Interviewer: A tyrosine sits in a loop between helix and strand at this site on the target, an HTH merR-type domain-containing protein.

The target sequence is: MQSYTAKQVAEVLQQDDPRMNLRTVRYYTQIGMLPPLELVGNKRVYTDNHINYFRAIITLSRTGESLASIQETLQKLSMADIEKISQQLALYETSRVIENETLKITDDVILTISPRISAELKQKVIDSVSQVLRGENQ

The starting minibinder, 77 residues long, is: EDIIFEILLQKLQDEAERARGAGGGAAREVARRAEELVRKVREAMKNPTPKALRRLQQQRSQLIRDHADLFRELFGD

Predicted complex (target, then binder):
């Protein structure tokens, strides 16, 4: 079993997606996108299985899924299914999926979002706009 | 082998089934829209492309946003 620090995970994944930095790796861990880290001695470490989860997250984000939707999807999949998604990363390179996503938030508010931003940033934008609009109605 | 298309198909089938069971006007509309998307996903699976998958994912996301309260009640929290 090969083990990784969060920094090593970020270094591996940046070759697949430059948005996968140390901050993102730690954020996805904190919000529960991954199985529990393994304990080696007194240190919590990532494994090859965690790399597969991260690669699946990258792939699914490129298909237009929100972060919440990705989390739900991962919870229902076997490890073998997650590995298959991980292997499809090259098919879903950003250069092969260039269409902006249009989101109707309300009848009066429509967002157009680039597929190049992270699923995390996309969700923050959606949440912020939704919060403002709820404040207008309260 | 297009596992992501299969995942989307299964999600839509489950959502259609759950909405049919819930009853009510909003639930019937969600079931109708989910079933329409099931047909579109199956058609796209005959010649799958990343762009087609992304478009279908966007349509499901819009269905969920259009009926957010019902989805939260049936599938959420």
């Amino acid at each position: 079993m090969q083990s990784y620090t969060a920094k090593q995970v970020a270094e591996v994944l940046q070759q697949d997606d430059p948005r996968m930095n140390l901050r993102t790796v730690r954020y996805y861990t904190q919000i529960g996108m991954l199985p529990p880290l393994e304990l080696v001695g007194n240190k919590r470490v990532y494994t090859d299985n965690h790399i597969n989860y991260f690669r699946a997250i990258i792939t699914l984000s490129r298909t237009g899924e929100s972060l919440a939707s990705i989390q739900e999807t991962l919870q229902k999949l076997s490890m073998a299914d997650i590995e298959k998604i991980s292997q499809q990363l090259a098919l879903y390179e950003t250069s092969r999926v260039i269409e902006n996503e249009t989101l109707k938030i309300t009848d009066d508010v429509i967002l157009t979002i680039s597929p190049r931003i992270s699923a995390e940033l996309k969700q923050k934008v959606i949440d912020s706009v939704s919060q403002v609009l709820r404040g207008e109605n309260q | 082998e297009d596992i992501i298309f299969e995942i989307l198909l299964q999600k839509l089938q489950d959502e259609a089934e759950r909405a049919r069971g819930a009853g009510g006007g909003a639930a019937r509309e969600v079931a109708r829209r989910a079933e329409e998307l099931v047909r579109k996903v199956r058609e796209a699976m005959k010649n799958p492309t990343p762009k087609a998958l992304r478009r279908l994912q966007q349509q499901r996301s819009q269905l969920i946003r259009d009926h957010a309260d019902l989805f939260r009640e049936l599938f959420g929290d």

How do they meet?

Designer: That tyrosine, target Tyr92, lies against binder helices 1 and 3. Every structure here is computed, and every binding verdict is a prediction from a modelled interface, not a measurement.

Interviewer: Binder Arg65, in helix 3, rests on target Leu103. What is your verdict on R65Q?

Designer: Neutral; predicted binding is flat. Glutamine touches target Leu103 and Ile105, so this strand seems not to require the charge. The starting design stays.

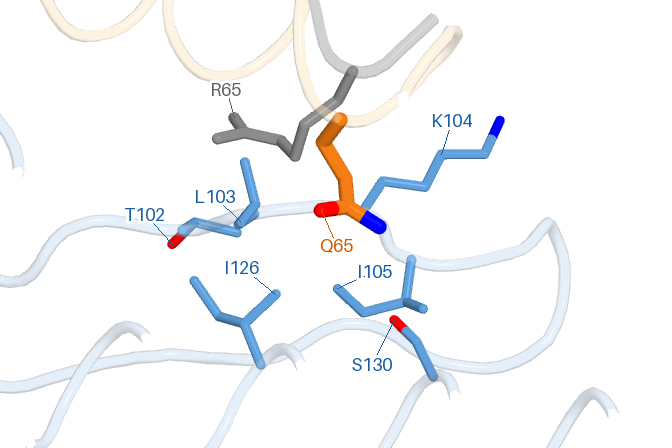
R65Q, with the old side chain gray, the new one orange, and target residues including Leu103 and Ile105 blue. In every panel, a dashed line is a polar contact in that particular model; the discussion ignores those that don't recur across predictions.

Interviewer: Binder Lys11, in helix 1, forms a salt bridge with target Glu65 and a hydrogen bond with target Thr73, while binder Arg55 pairs with target Glu99. Does K11I/R55K enhance affinity?

Designer: No, predicted affinity is greatly diminished, and no reliable pose emerges. Isoleucine cannot make the lysine's polar contacts, though this pair alone cannot assign blame.

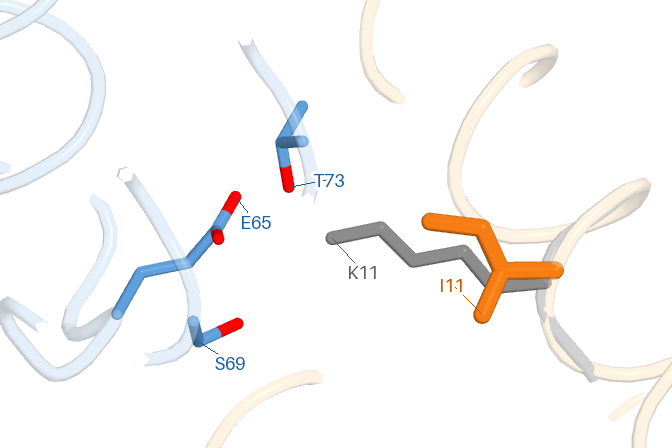
K11I, overlaid on the earlier pose, near target Glu65, Ser69 and Thr73.

Interviewer: Binder Pro50 lies against target Tyr92, and binder Arg54 hydrogen-bonds to the target backbone at Arg62 and Glu99. Will P50V/R54S bind worse?

Designer: Yes, worse in the prediction. The valine touches target Tyr92 and Val97, but the serine only grazes target Thr63 and Val97. It may be too small to replace the arginine's bonds and packing, though either mutation could contribute.

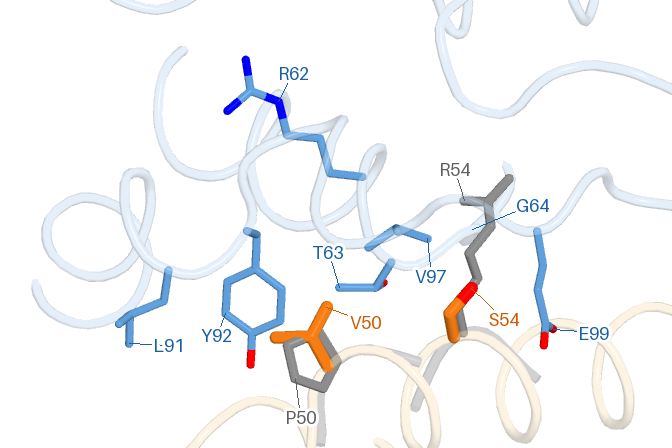
P50V/R54S beside target Thr63, Tyr92, Val97 and Glu99.

Interviewer: Binder Asp2, in a loop, brushes target Gln88, and binder Leu53 sits against target Thr63 and Tyr92. How do you judge D2F/L53I?

Designer: Unfavourable; modelled binding goes down. The phenylalanine reaches target Leu91 and the isoleucine keeps the leucine's partners, but binder Ile4 loses target Ile85. Looser helix 1 packing might be the cost, from either mutation.

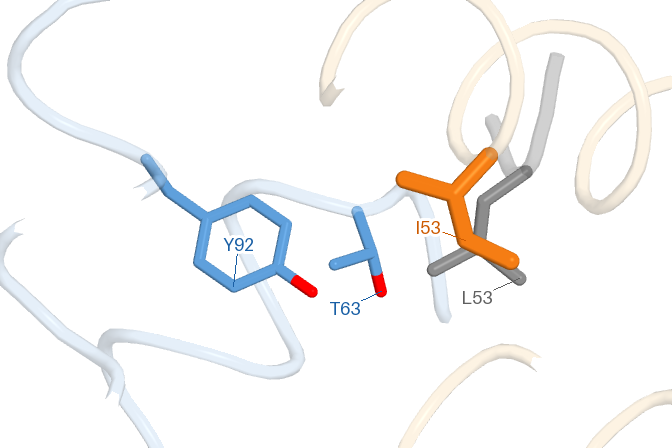
L53I beside target Thr63 and Tyr92.

Interviewer: Like binder Arg54, binder Gln62 bonds to the target backbone, in its case at Lys104. Does R54N/Q62G show enhanced affinity?

Designer: No, computed affinity is diminished. Neither new residue keeps a stable contact, the binder shifts, and its Arg55 loses the salt bridge to target Glu99. Removing both backbone attachments with nothing in return probably loosens helix 3.

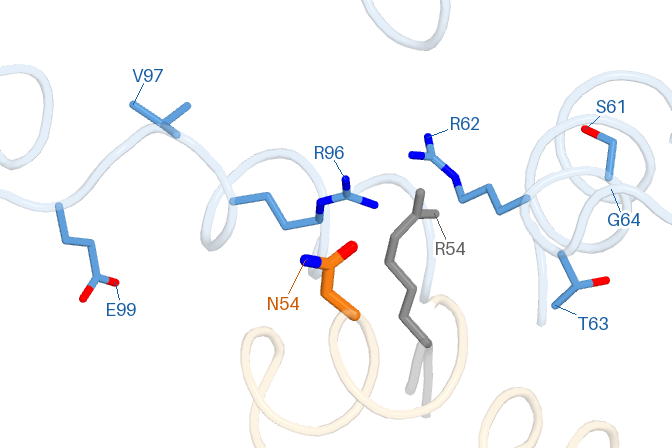
R54N near target Arg62, Thr63 and Glu99.

Interviewer: Is K11I alone, replacing the lysine that holds target Glu65 and Thr73, going to bind worse?

Designer: Yes, far worse by prediction, with no dependable pose. This mutation is damaging without R55K, probably because a short hydrocarbon side chain cannot satisfy that acidic, polar patch.

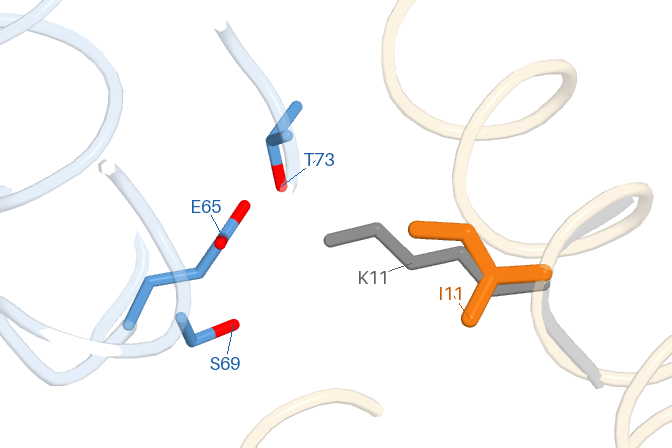
K11I, placed on the earlier pose, with target Glu65, Ser69 and Thr73.

Interviewer: Binder Gln58, in helix 3, leans on target Glu101. What verdict does Q58N get?

Designer: Neutral; expected binding is level. The shorter amide still reaches target Glu101, which may explain the tolerance, and binder Lys51 picks up target Arg96. The starting design remains the best design so far.

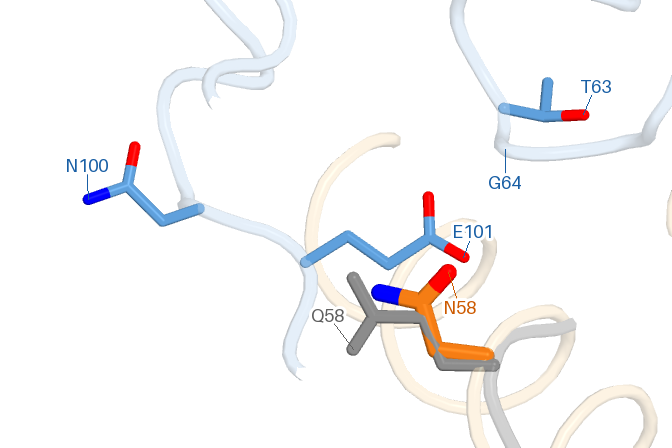
Q58N beside target Asn100 and Glu101.

Interviewer: Does D2M, at the binder aspartate that skims target Gln88, enhance affinity?

Designer: No, predicted affinity is sharply diminished, and the binder's placement becomes uncertain. The aspartate's faint contact doesn't explain so large a loss.

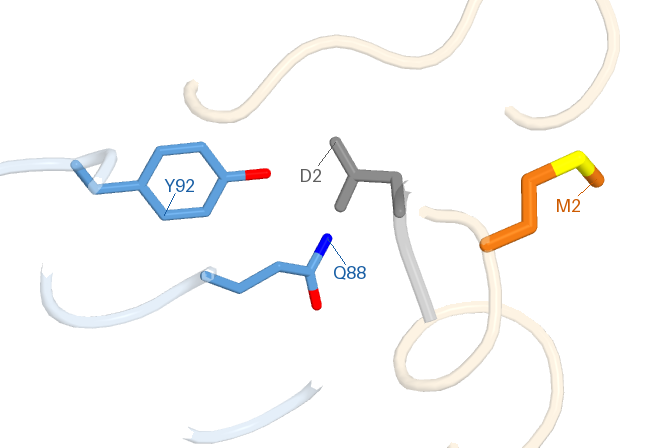
D2M near target Gln88 and Tyr92.

Interviewer: Binder Ser61, in helix 3, has no lasting contact with the target. Will S61N bind worse?

Designer: No, it is predicted to bind better. Asparagine hydrogen-bonds to the backbone of target Gly64, although binder Gln57 loses its hydrogen bond to target Glu65. The longer side chain plausibly spans a gap that serine cannot. S61N carries forward.

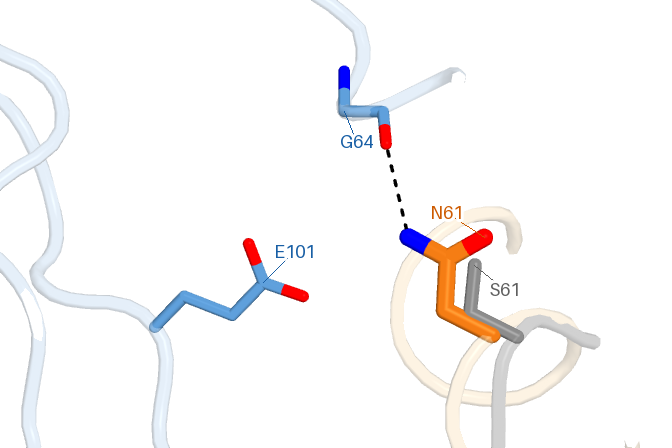
S61N with target Gly64 and Glu101.

Interviewer: In that design, binder Ile4 nestles among target Leu60, Ile85, Gln88 and Tyr92. What is the verdict on I4N?

Designer: Unfavourable; computed binding drops steeply, leaving no trustworthy pose. Burying an amide in this largely hydrophobic patch would probably strip away its water without supplying enough hydrogen-bond partners.

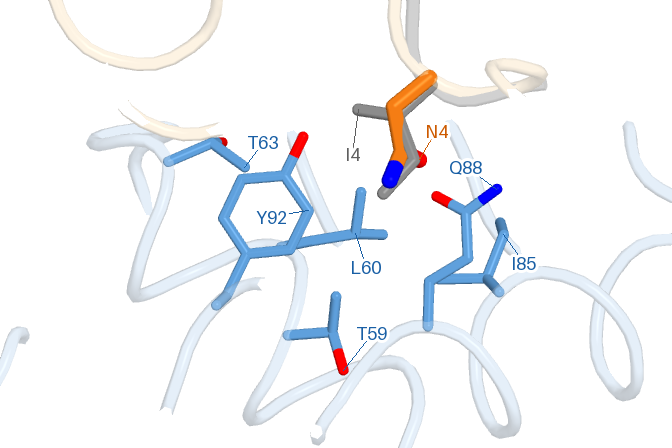
I4N, overlaid on the earlier pose, among target Leu60, Ile85, Gln88 and Tyr92.

Interviewer: Next door, binder Ile3 lies against target Asp81, Lys84 and Ile85. Does I3Y improve affinity over the best design so far?

Designer: No, modelled affinity is diminished. Tyrosine keeps those partners and adds hydrogen bonds to target Asp81 and Gln88, but binder Ile7 loses target Thr73 and Leu77. The ring may disturb helix 1 packing more than the new bonds repay.

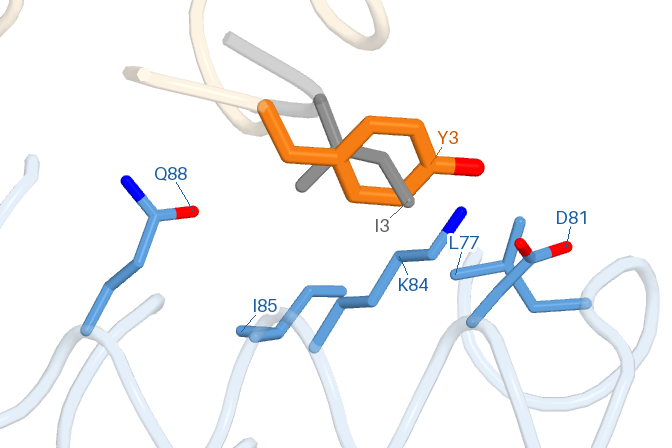
I3Y beside target Asp81, Lys84, Ile85 and Gln88.

Interviewer: I3L/R60W changes that same isoleucine and binder Arg60, which just grazes target Ser69. Is this mutant going to bind worse?

Designer: Yes, the prediction is far worse, without a settled pose. Leucine's different branching or tryptophan's bulk could be responsible, but neither appears alone.

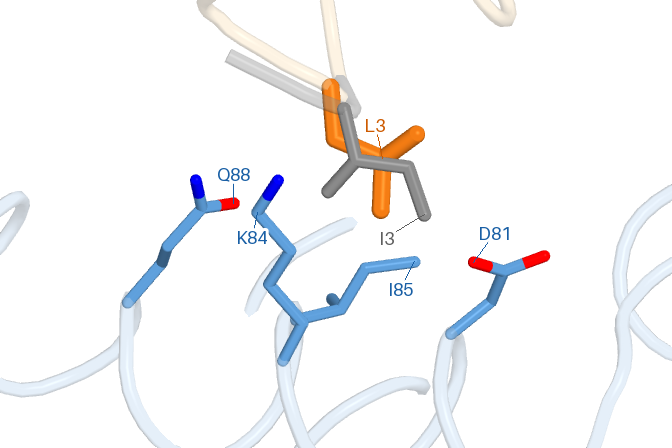
I3L near target Asp81, Lys84 and Ile85.

Interviewer: Binder Gln57, in helix 3, lies across target Thr63, Gly64 and Glu65. How would you judge Q57L?

Designer: Unfavourable; expected binding falls a long way, and no reliable arrangement appears. That stretch offers a hydroxyl, backbone groups and a carboxylate, which probably suit an amide better than leucine.

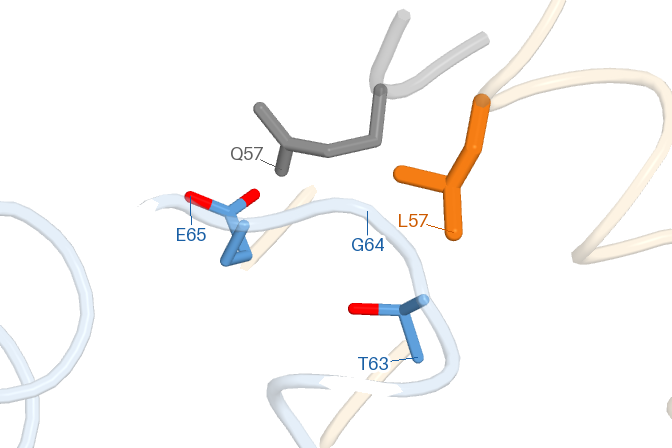
Q57L with target Thr63, Gly64 and Glu65.

Interviewer: Binder Lys51 brushes target Glu99, while binder Arg65 now pairs with target Glu101 and touches target Leu103. Does K51Q/R65Q enhance affinity?

Designer: Yes, predicted affinity is enhanced, and both mutations are kept. Binder Gln51 skims target Val97, binder Gln65 rests on target Leu103 and Ile105, and binder Arg54 gains target Ile98. The added packing may help. R65Q alone is neutral in the starting design, so the gain could come from K51Q or from the combination with S61N.

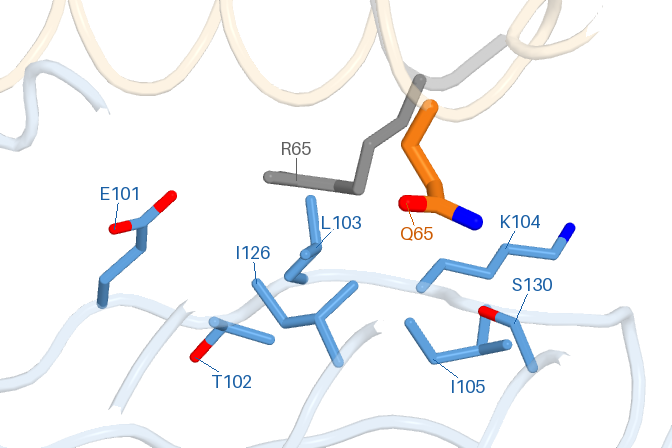
R65Q beside target Glu101, Leu103 and Ile105.

Interviewer: Binder Ile4 still sits among target Leu60, Ile85, Gln88 and Tyr92, and binder Asn61 bonds to target Gly64 and Glu101. Will I4F/N61K bind worse?

Designer: Yes, far worse as modelled, with no credible pose. Phenylalanine may crowd the hydrophobic patch, and lysine may forfeit the asparagine's bonds. Their effects cannot be separated.

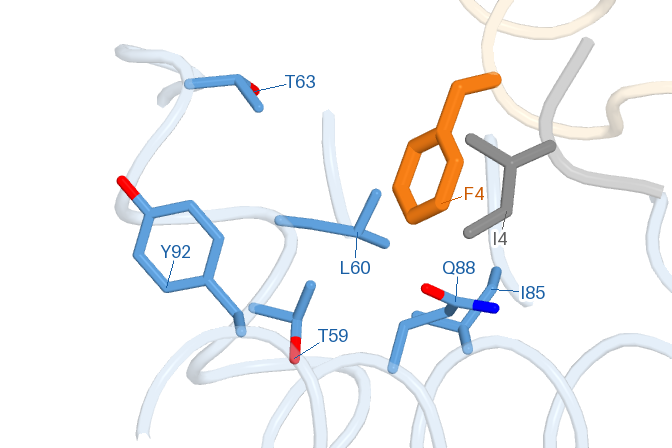
I4F, placed on the earlier pose, among target Leu60, Ile85 and Tyr92.

Interviewer: Binder Arg54 bonds to the target backbone at Arg62 and Glu99 and touches target Ile98 and Pro115. What verdict would you give R54V?

Designer: Favourable; predicted binding goes up, and the mutation stays. Valine fits against target Thr63, Tyr92 and Ile98. Target Glu99 gains a salt bridge from binder Arg55 and a backbone hydrogen bond from binder Gln58. Valine seems to repay the lost bonds with hydrophobic packing that serine and asparagine lack, although those come with other mutations in an earlier design.

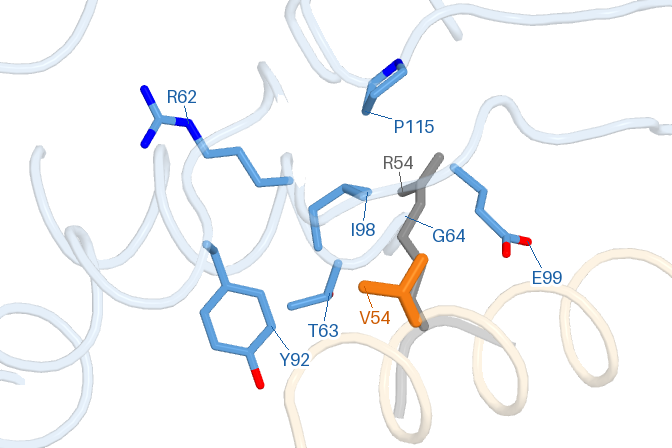
R54V among target Thr63, Tyr92, Ile98 and Glu99.

Interviewer: Binder Lys11 now hydrogen-bonds to target Ser69 and Thr73 and pairs with target Glu72. Does K11I enhance affinity in this setting?

Designer: No, computed affinity is greatly diminished, and the pose is again unresolved. The lysine's acidic partner has changed, but the patch apparently still needs a charged hydrogen-bond donor.

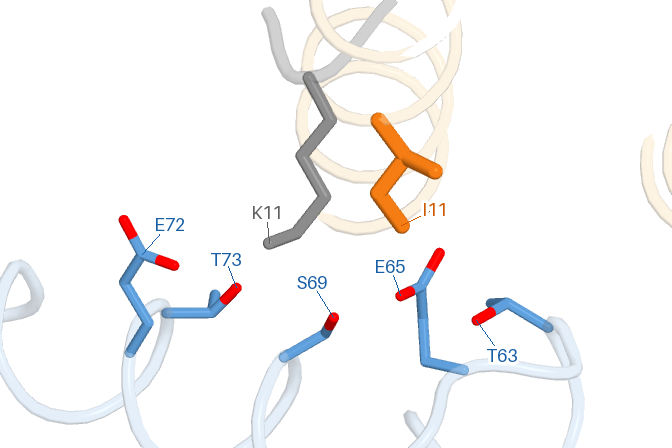
K11I near target Ser69, Glu72 and Thr73.

Interviewer: Which design comes out best overall?

Designer: The one carrying K51Q/R54V/S61N/R65Q, all in helix 3. It has a confidently modelled interface and is predicted to bind far better than the start.

Its sequence is: EDIIFEILLQKLQDEAERARGAGGGAAREVARRAEELVRKVREAMKNPTPQALVRLQQQRNQLIQDHADLFRELFGD

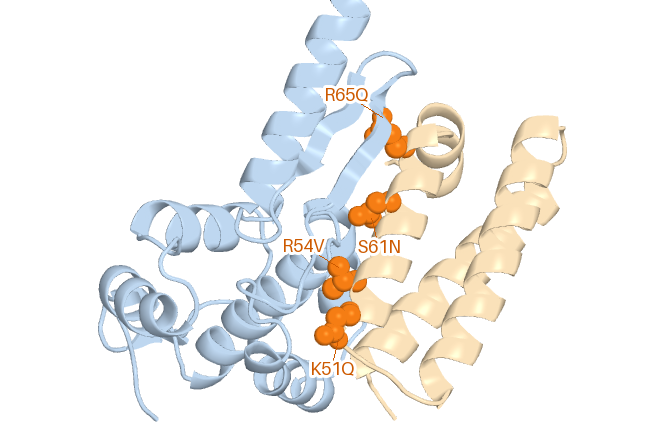
The final complex, with the target pale blue, the binder pale orange, and side chains that differ from the start as orange spheres.

Interviewer: What does this target want from a binder?

Designer: On binder helix 1, the predictions favour compact hydrophobic side chains, Ile3, Ile4 and Ile7, around target Ile85, with Lys11 reaching the polar patch at target Glu72 and Thr73. On binder helix 3, they favour nonpolar Pro50, Leu53 and Val54 around target Tyr92, and the best design pairs its Arg55 with target Glu99.

Further along, they favour amides: binder Gln57 and Asn61 at the loop around target Gly64, binder Gln58 and Gln62 bonding to the target backbone, and binder Gln65 over target Leu103 and Ile105.

They argue against hydrophobic replacements at binder positions 11 and 57, a polar one at 4, and a large ring at 3. They also favour keeping binder Asp2, even though its contacts don't show why.